Mutating a minibinder against an IstB-like ATP-binding domain

The target is a bacterial IstB-like ATP-binding domain-containing protein.

Target sequence: MNNYVKFLNNLKELGLNNIKNNIDTYLNLMSSGEKNIIDALYELSNLEIKAKQEKAMLACVKVANFPFLKEIDEFDFDFQPSVNKQQILDLKS

Starting minibinder sequence: SREELKKEFIKLFRQNQELLKEIQKAVDKIVESGGGSPEEIKELIDLIIKDQQVDNKFDEVVEALQ

A model of the two together, with the target as the first chain:
């Protein structure tokens, strides 16, 4: 098994499925010289961070017995552009 | 109890959000240094592993609350 396949398996086991699903696109961009490795890693890591933040906010929606939503209101939402505070508050009503 | 599960949900939610902030800081360090030292890369990997463990516990608590 070559290192590429081993790497994909590691991404899956680490729960980094957004990197796993997009890595080929970024490998092609790096190989063509259109993107350097640091920019590719930054963009791939952002995909994972945003996905994990969205998952956490959707879990709040799923378990929306809103007694703990006040504590979440004190949290910084700057890193959650795809799920917003208003969507969570709308489910509270 | 359901109240204990709600407390655990909030705790794990906060832990996950703090870990994601630490992961972003670790990535920022690597970007600023132009590729990262072995120490910086190890720190990032350790944070990713820890975050996955928290995510696993969070998923269990979410399932139990449904």

All structures and mutation outcomes here are computed predictions, not measurements.

Trial 1. Is complex formation with the target favoured or disfavoured by Q17W, D51Q and Q52T?

Prediction: Favoured. Binder Gln17 touched target Phe75, while the larger Trp17 also covers Gln53, Ala56 and Met57. Binder Gln51 stays against target Lys52 but gives up the aspartate's salt bridge, and binder Thr52 adds a hydrogen bond to the backbone of target Leu14. The extra burial and hydrogen bond may outweigh the lost charge pair. This variant becomes the parent sequence, the best so far, on which further mutations are made.

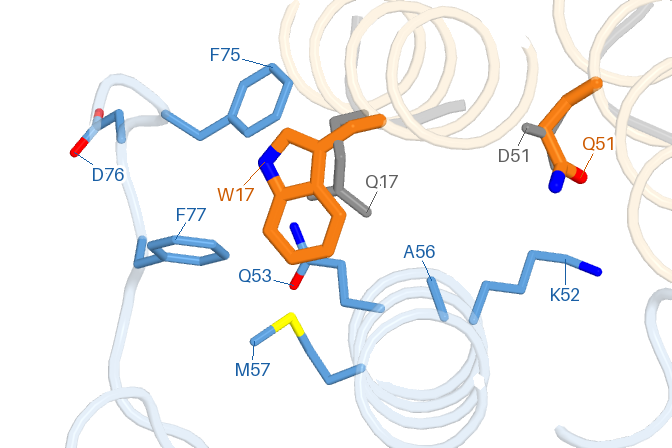
Q17W and D51Q near target Lys52, Gln53, Ala56, Met57 and Phe75, with old side chains grey, new ones orange and target residues blue. Only one of the repeated predictions is pictured each time, with dashes for its possible hydrogen bonds; the discussion ignores those that don't recur across predictions.

Trial 2. How would you characterise the binding outcome of R2T, I23T and D55M?

Prediction: Greatly impaired binding. In the parent, binder Arg2 grazes target Val63, Ile23 rests on target Ile49, and Asp55 forms a salt bridge with target Lys55. The variant cannot be placed reliably, so its contacts are unknown. Threonine offers less hydrophobic surface than isoleucine, and methionine cannot keep a charge pair; either loss could matter.

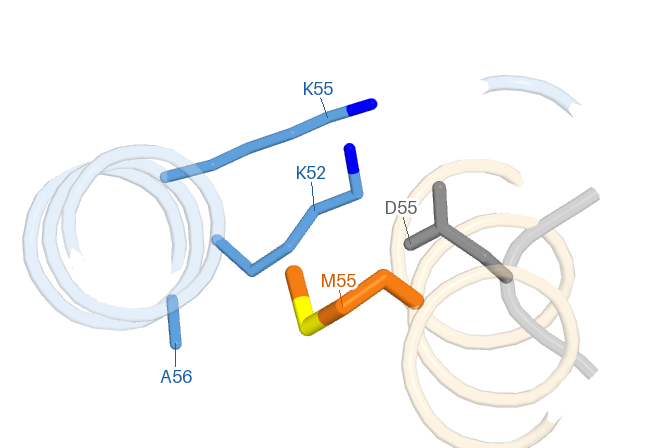
D55M beside target Lys52, Lys55 and Ala56.

Trial 3. Are T52M and V62W an upgrade over the parent sequence for binding?

Prediction: No, they are a large downgrade, with no dependable binding geometry. Methionine lacks the hydroxyl that lets binder Thr52 hydrogen-bond to the backbone of target Leu14. Binder Val62 sits against target Ala59, where a tryptophan may simply be too bulky. The two effects cannot be separated, and the parent stays.

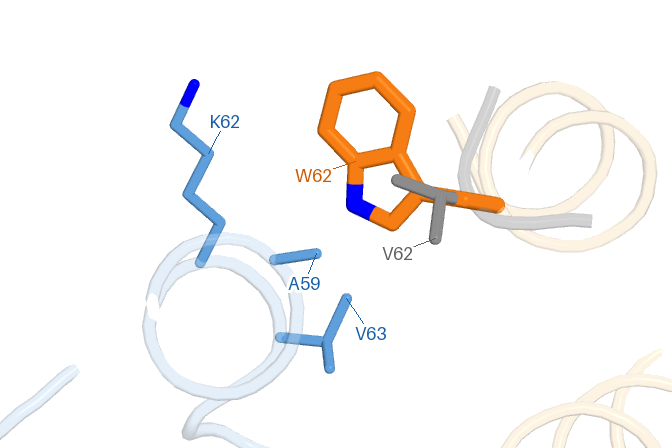
V62W beside target Ala59, Lys62 and Val63.

Trial 4. Do I10M, E18A and L20K leave the design binding better or worse than the parent sequence?

Prediction: Much worse. In the parent, binder Ile10 meets target Phe68, Glu18 only brushes target Phe75, and Leu20 lies along target Lys52 and Gln53. The variant's placement is uncertain, but L20K is a reasonable suspect, since it trades a hydrophobic side chain for a positive charge beside a target lysine.

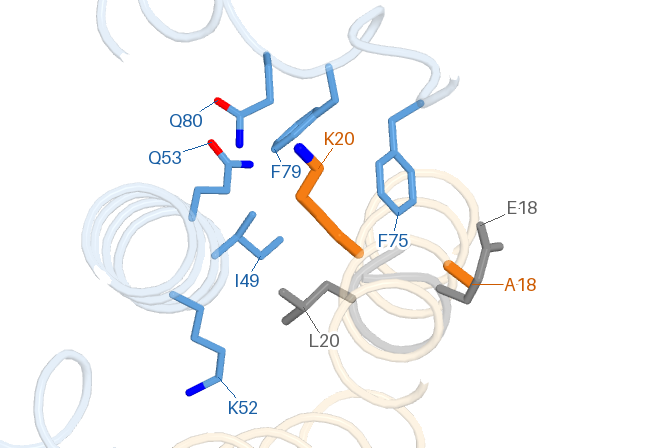
L20K and E18A with target Ile49, Lys52, Gln53 and Phe75.

Trial 5. Where does the I10V and F13R variant stand relative to the parent sequence in binding?

Prediction: Far behind, with no convincing arrangement on the target. Binder Phe13 nestles among target Ala56, Met57, Cys60, Phe68 and Phe75. Burying a charged arginine in such nonpolar surroundings is probably costly, although shortening binder Ile10 next to target Phe68 could contribute.

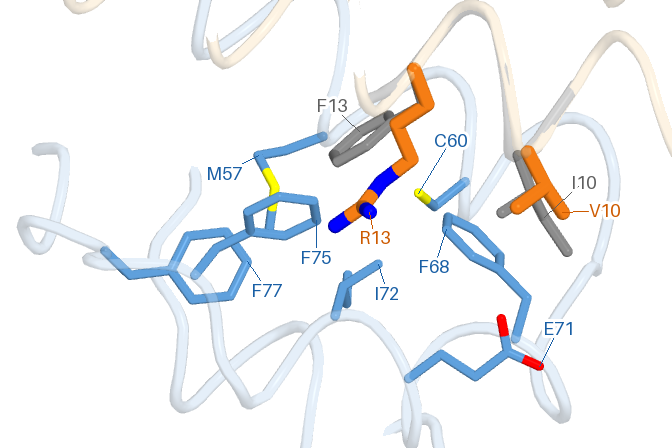
F13R and I10V, laid onto the parent's pose, near target Met57, Cys60, Phe68 and Phe75.

Trial 6. Is complex formation favoured or disfavoured by D28V, Q51W and D59W?

Prediction: Strongly disfavoured. In the parent, binder Asp28 just reaches target Tyr42, Gln51 leans on target Lys52, and Asp59 pairs with target Lys55. The new contacts cannot be read with confidence. Removing two negative charges, one in a salt bridge, while adding two large rings plausibly makes a poor match for the target's lysine-bearing helix.

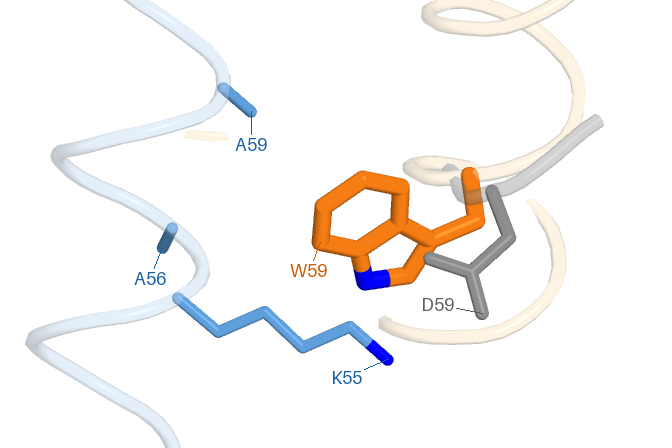
D59W beside target Lys55, Ala56 and Ala59.

Trial 7. What is the binding outcome of R2K, G35S and V62I?

Prediction: Impaired binding. Binder positions 2 and 35 lose their faint contacts with target Val63 and Ile38, while Ile62 keeps target Ala59 and adds Val63. Elsewhere, binder Lys6 gains target Phe68 and Gln51 hydrogen-bonds to target Lys52, but binder Phe13 loses target Phe68 and Arg14 loses its salt bridge to target Glu71. These mixed changes do not clearly explain the decline.

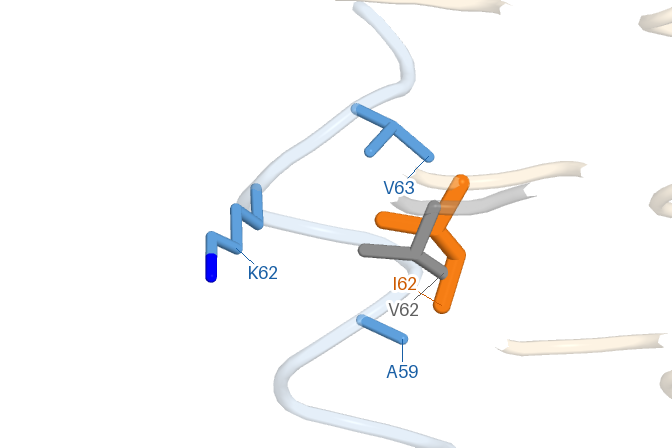
V62I beside target Ala59, Lys62 and Val63.

Trial 8. Do I10V and N16M amount to a binding upgrade over the parent sequence?

Prediction: No, they are a downgrade. Binder Val10 still meets target Phe68, whereas Met16 loses the asparagine's marginal contact with target Ala56. Such small differences leave the cause unclear. Because I10V appears here with a milder penalty, F13R looks the likelier source of the collapse in trial 5.

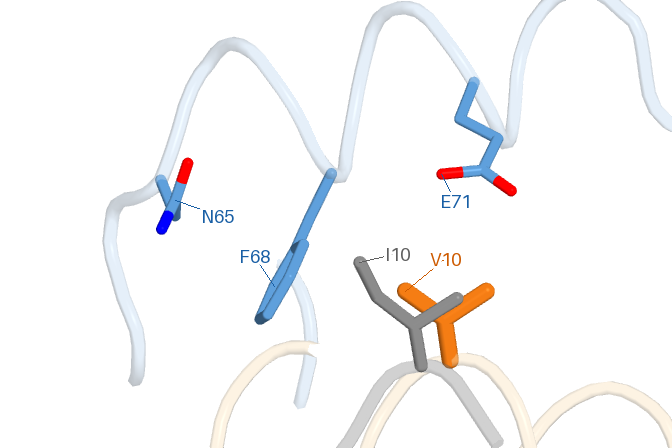
I10V near target Asn65, Phe68 and Glu71.

Trial 9. Is binding better or worse than the parent's with F9Y and F13Y?

Prediction: Far worse, and the binder no longer settles into a clear position. Binder Phe9 contacts target Ala59, Cys60, Val63 and Phe68, sharing a hydrophobic patch with binder Phe13. Each tyrosine adds only a hydroxyl, which needs room and a hydrogen-bond partner when buried. At least one of these sites appears unable to accommodate it.

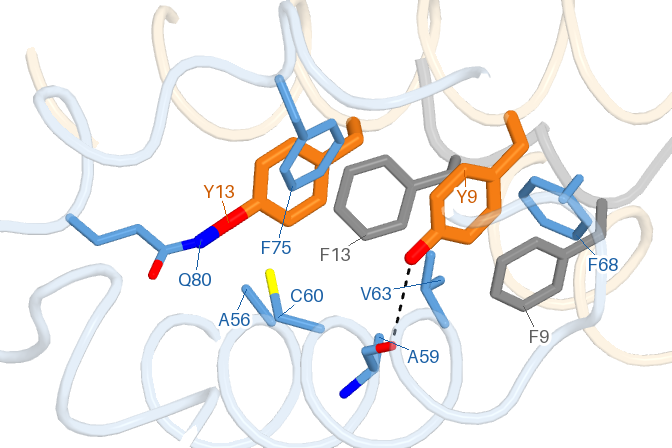
F9Y and F13Y among target Ala56, Ala59, Cys60, Val63, Phe68 and Phe75.

Trial 10. Where do T52K and D55E put the design's binding relative to the parent sequence?

Prediction: Ahead. The binder's new Lys52 gives up the threonine's backbone hydrogen bond but lies against both Leu14 and Gly15 of the target. Binder Glu55, one carbon longer than aspartate, moves its salt bridge from target Lys55 to target Lys52, which also gains a hydrogen bond from binder Gln51. This small polar network may help, as may the broader loop contact. Both mutations join the parent sequence.

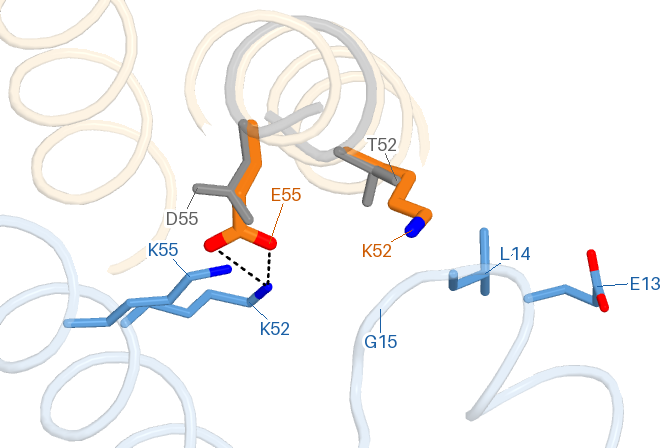
T52K and D55E with target Leu14, Gly15, Lys52 and Lys55.

Trial 11. Do R14N and I41W favour or disfavour complex formation?

Prediction: They favour it. Binder Asn14 abandons the arginine's salt bridge with target Glu71 and only skims Asp76. Binder Ile41 had no consistent partner, but Trp41 reaches target Leu41, and binder Phe9 picks up target Phe75. Added hydrophobic contact is a plausible reason for the gain, though neither mutation is tested alone. Both are carried forward.

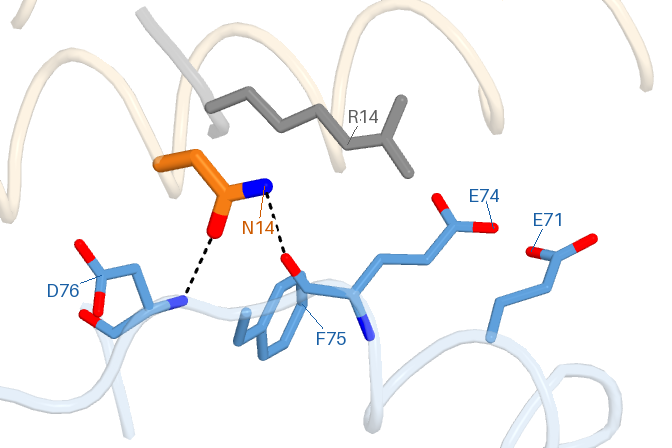
R14N near target Glu71, Phe75 and Asp76.

Trial 12. How would you characterise binding after W17F, I48V and K52Q?

Prediction: Impaired. Binder Phe17 keeps target Gln53 and finds Gln80, but loses Ala56 and Met57. Binder Val48 retains target Leu14 and Leu16, while Gln52 stays on target Leu14 and hydrogen-bonds to the Gly15 backbone. Binder Lys6 leaves target Phe68, and Glu3 no longer approaches the like-charged target Glu71. Smaller side chains at 17 and 48 may bury less surface, but no single cause stands out.

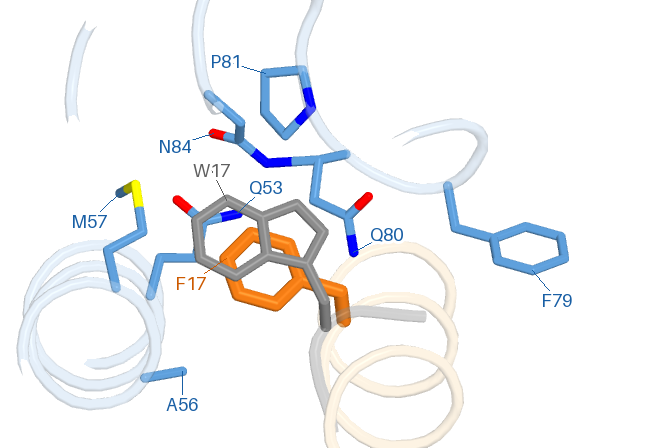
W17F near target Gln53, Ala56, Met57 and Gln80.

Trial 13. Are W17M and K25E an upgrade over the parent sequence for binding?

Prediction: No, they are a sideways move, and the parent stays. Binder Met17 keeps only target Gln53, and position 25 makes no lasting contact with either charge. Losing target Ala56 and Met57 brings no evident cost here, which cautions against blaming the previous decline on the loss of tryptophan alone.

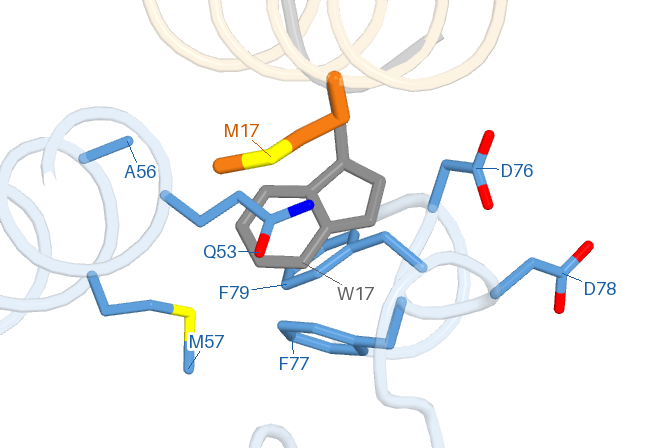
W17M near target Gln53, Ala56 and Met57.

Trial 14. Do F9L and E55K leave binding better or worse than the parent's?

Prediction: Much worse, with no trustworthy placement. Leucine remains hydrophobic but lacks the broad ring that binder Phe9 sets against target Ala59, Cys60, Val63 and Phe75. E55K reverses the charge that paired with target Lys52. Poorer filling of the patch, charge repulsion or both could be responsible.

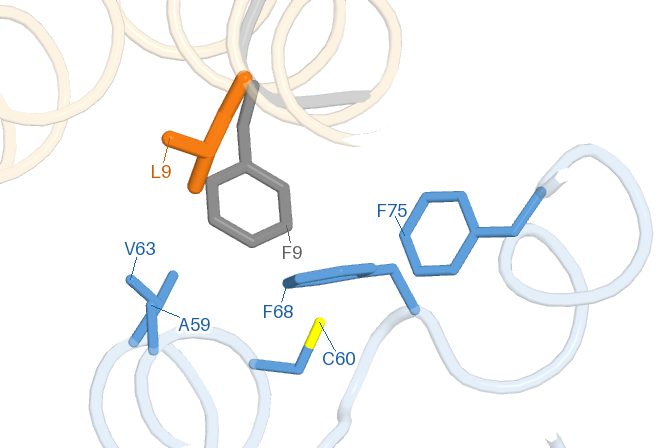
F9L, laid onto the parent's pose, among target Ala59, Cys60, Val63, Phe68 and Phe75.

Trial 15. Where does the E3D and K52Y variant stand against the parent sequence in binding?

Prediction: About level. The shorter binder Asp3 avoids the glutamate's close approach to negatively charged target Glu71. Binder Tyr52 keeps target Leu14 and Gly15 and adds Glu13, while binder Glu55 gains a salt bridge to target Lys55. These changes look helpful yet bring no clear benefit, so neither mutation is kept.

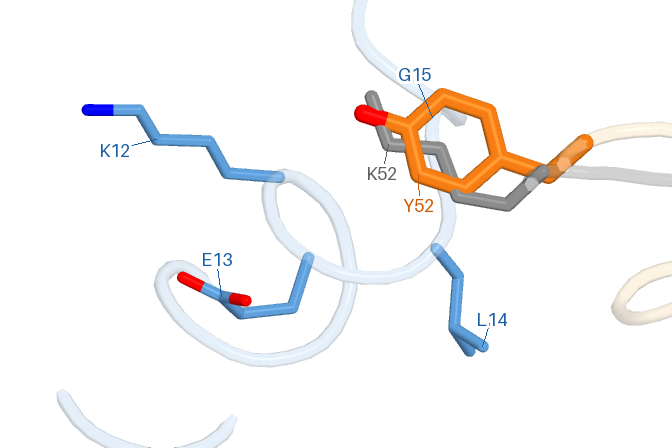
K52Y beside target Glu13, Leu14 and Gly15.

Trial 16. Is complex formation favoured or disfavoured by Q51R, E55M and L65F?

Prediction: Strongly disfavoured. Binder Arg51 replaces a hydrogen bond to target Lys52 with a nearby positive charge, and Met55 loses the salt bridge to that same lysine. Binder Phe65 touches target Val63, as leucine did. Binder Ile23, Phe58 and Val62 lose target Ile49, Ala56 and Ala59 respectively, while Lys21 and Gln24 gain target Phe79. This suggests that the binder shifts, perhaps because the polar network is disrupted.

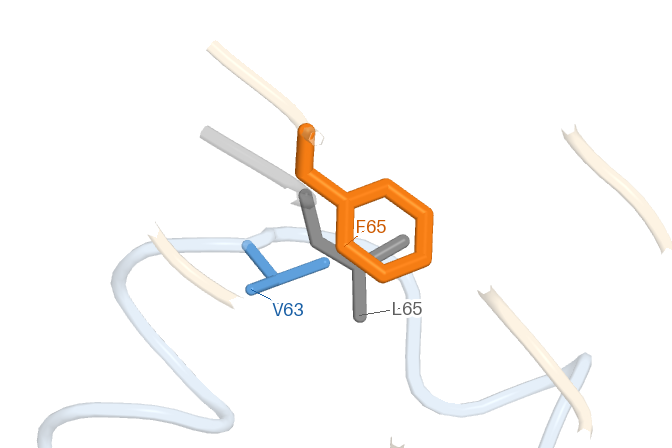
L65F beside target Val63.

Trial 17. What is the binding outcome of F9I, E55A and F58W?

Prediction: Greatly impaired binding, with the variant's position unresolved. Isoleucine removes binder Phe9's ring from the hydrophobic patch, and alanine cannot maintain the salt bridge to target Lys52. Binder Phe58 fits against target Ala56 and Ala59, where tryptophan might crowd the helix. Any of the three could contribute.

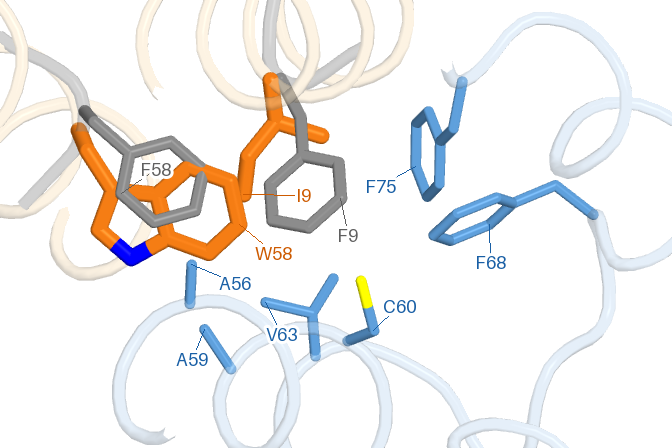
F9I and F58W, laid onto the parent's pose, near target Ala56, Ala59, Cys60 and Val63.

The best design overall comes from trial 11 and is predicted to bind far better than the start. Relative to the starting sequence, it carries R14N, Q17W, I41W, D51Q, Q52K and D55E.

Final sequence: SREELKKEFIKLFNQNWELLKEIQKAVDKIVESGGGSPEEWKELIDLIIKQKQVENKFDEVVEALQ

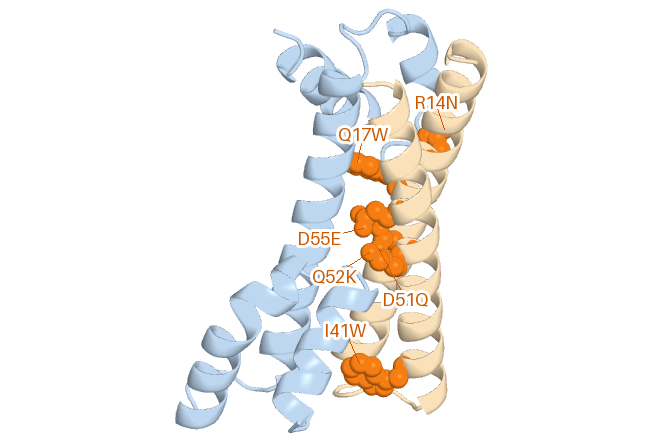
The final complex, with the target pale blue, the binder pale orange and side chains that differ from the start as orange spheres.

The predictions favour a binder with phenylalanines at 9 and 13, covering the hydrophobic patch around target Ala56, Cys60, Val63 and Phe75. Every variant altering either falls sharply, although each carries more than one mutation. Binder Leu20, Ile23, Val27 and Val31 extend the contact along the target helix from Gln53 to Ile38, while binder Phe58, Val62 and Leu65 cover target Ala56 to Val63. Binder Trp41 and Ile48 add contacts with target leucines.

Opposite target Lys52 and Lys55, the predictions favour a neutral hydrogen-bonding glutamine at binder position 51 and acidic side chains at 55 and 59. Binder positions 17 and 52 seem more forgiving: variants with methionine in place of Trp17, or tyrosine in place of Lys52, hold level. The changes to avoid, on this computed evidence, are polar or smaller side chains at 9 and 13, positive charges or lost acids facing the target lysines, and extra bulk at 58, 59 and 62.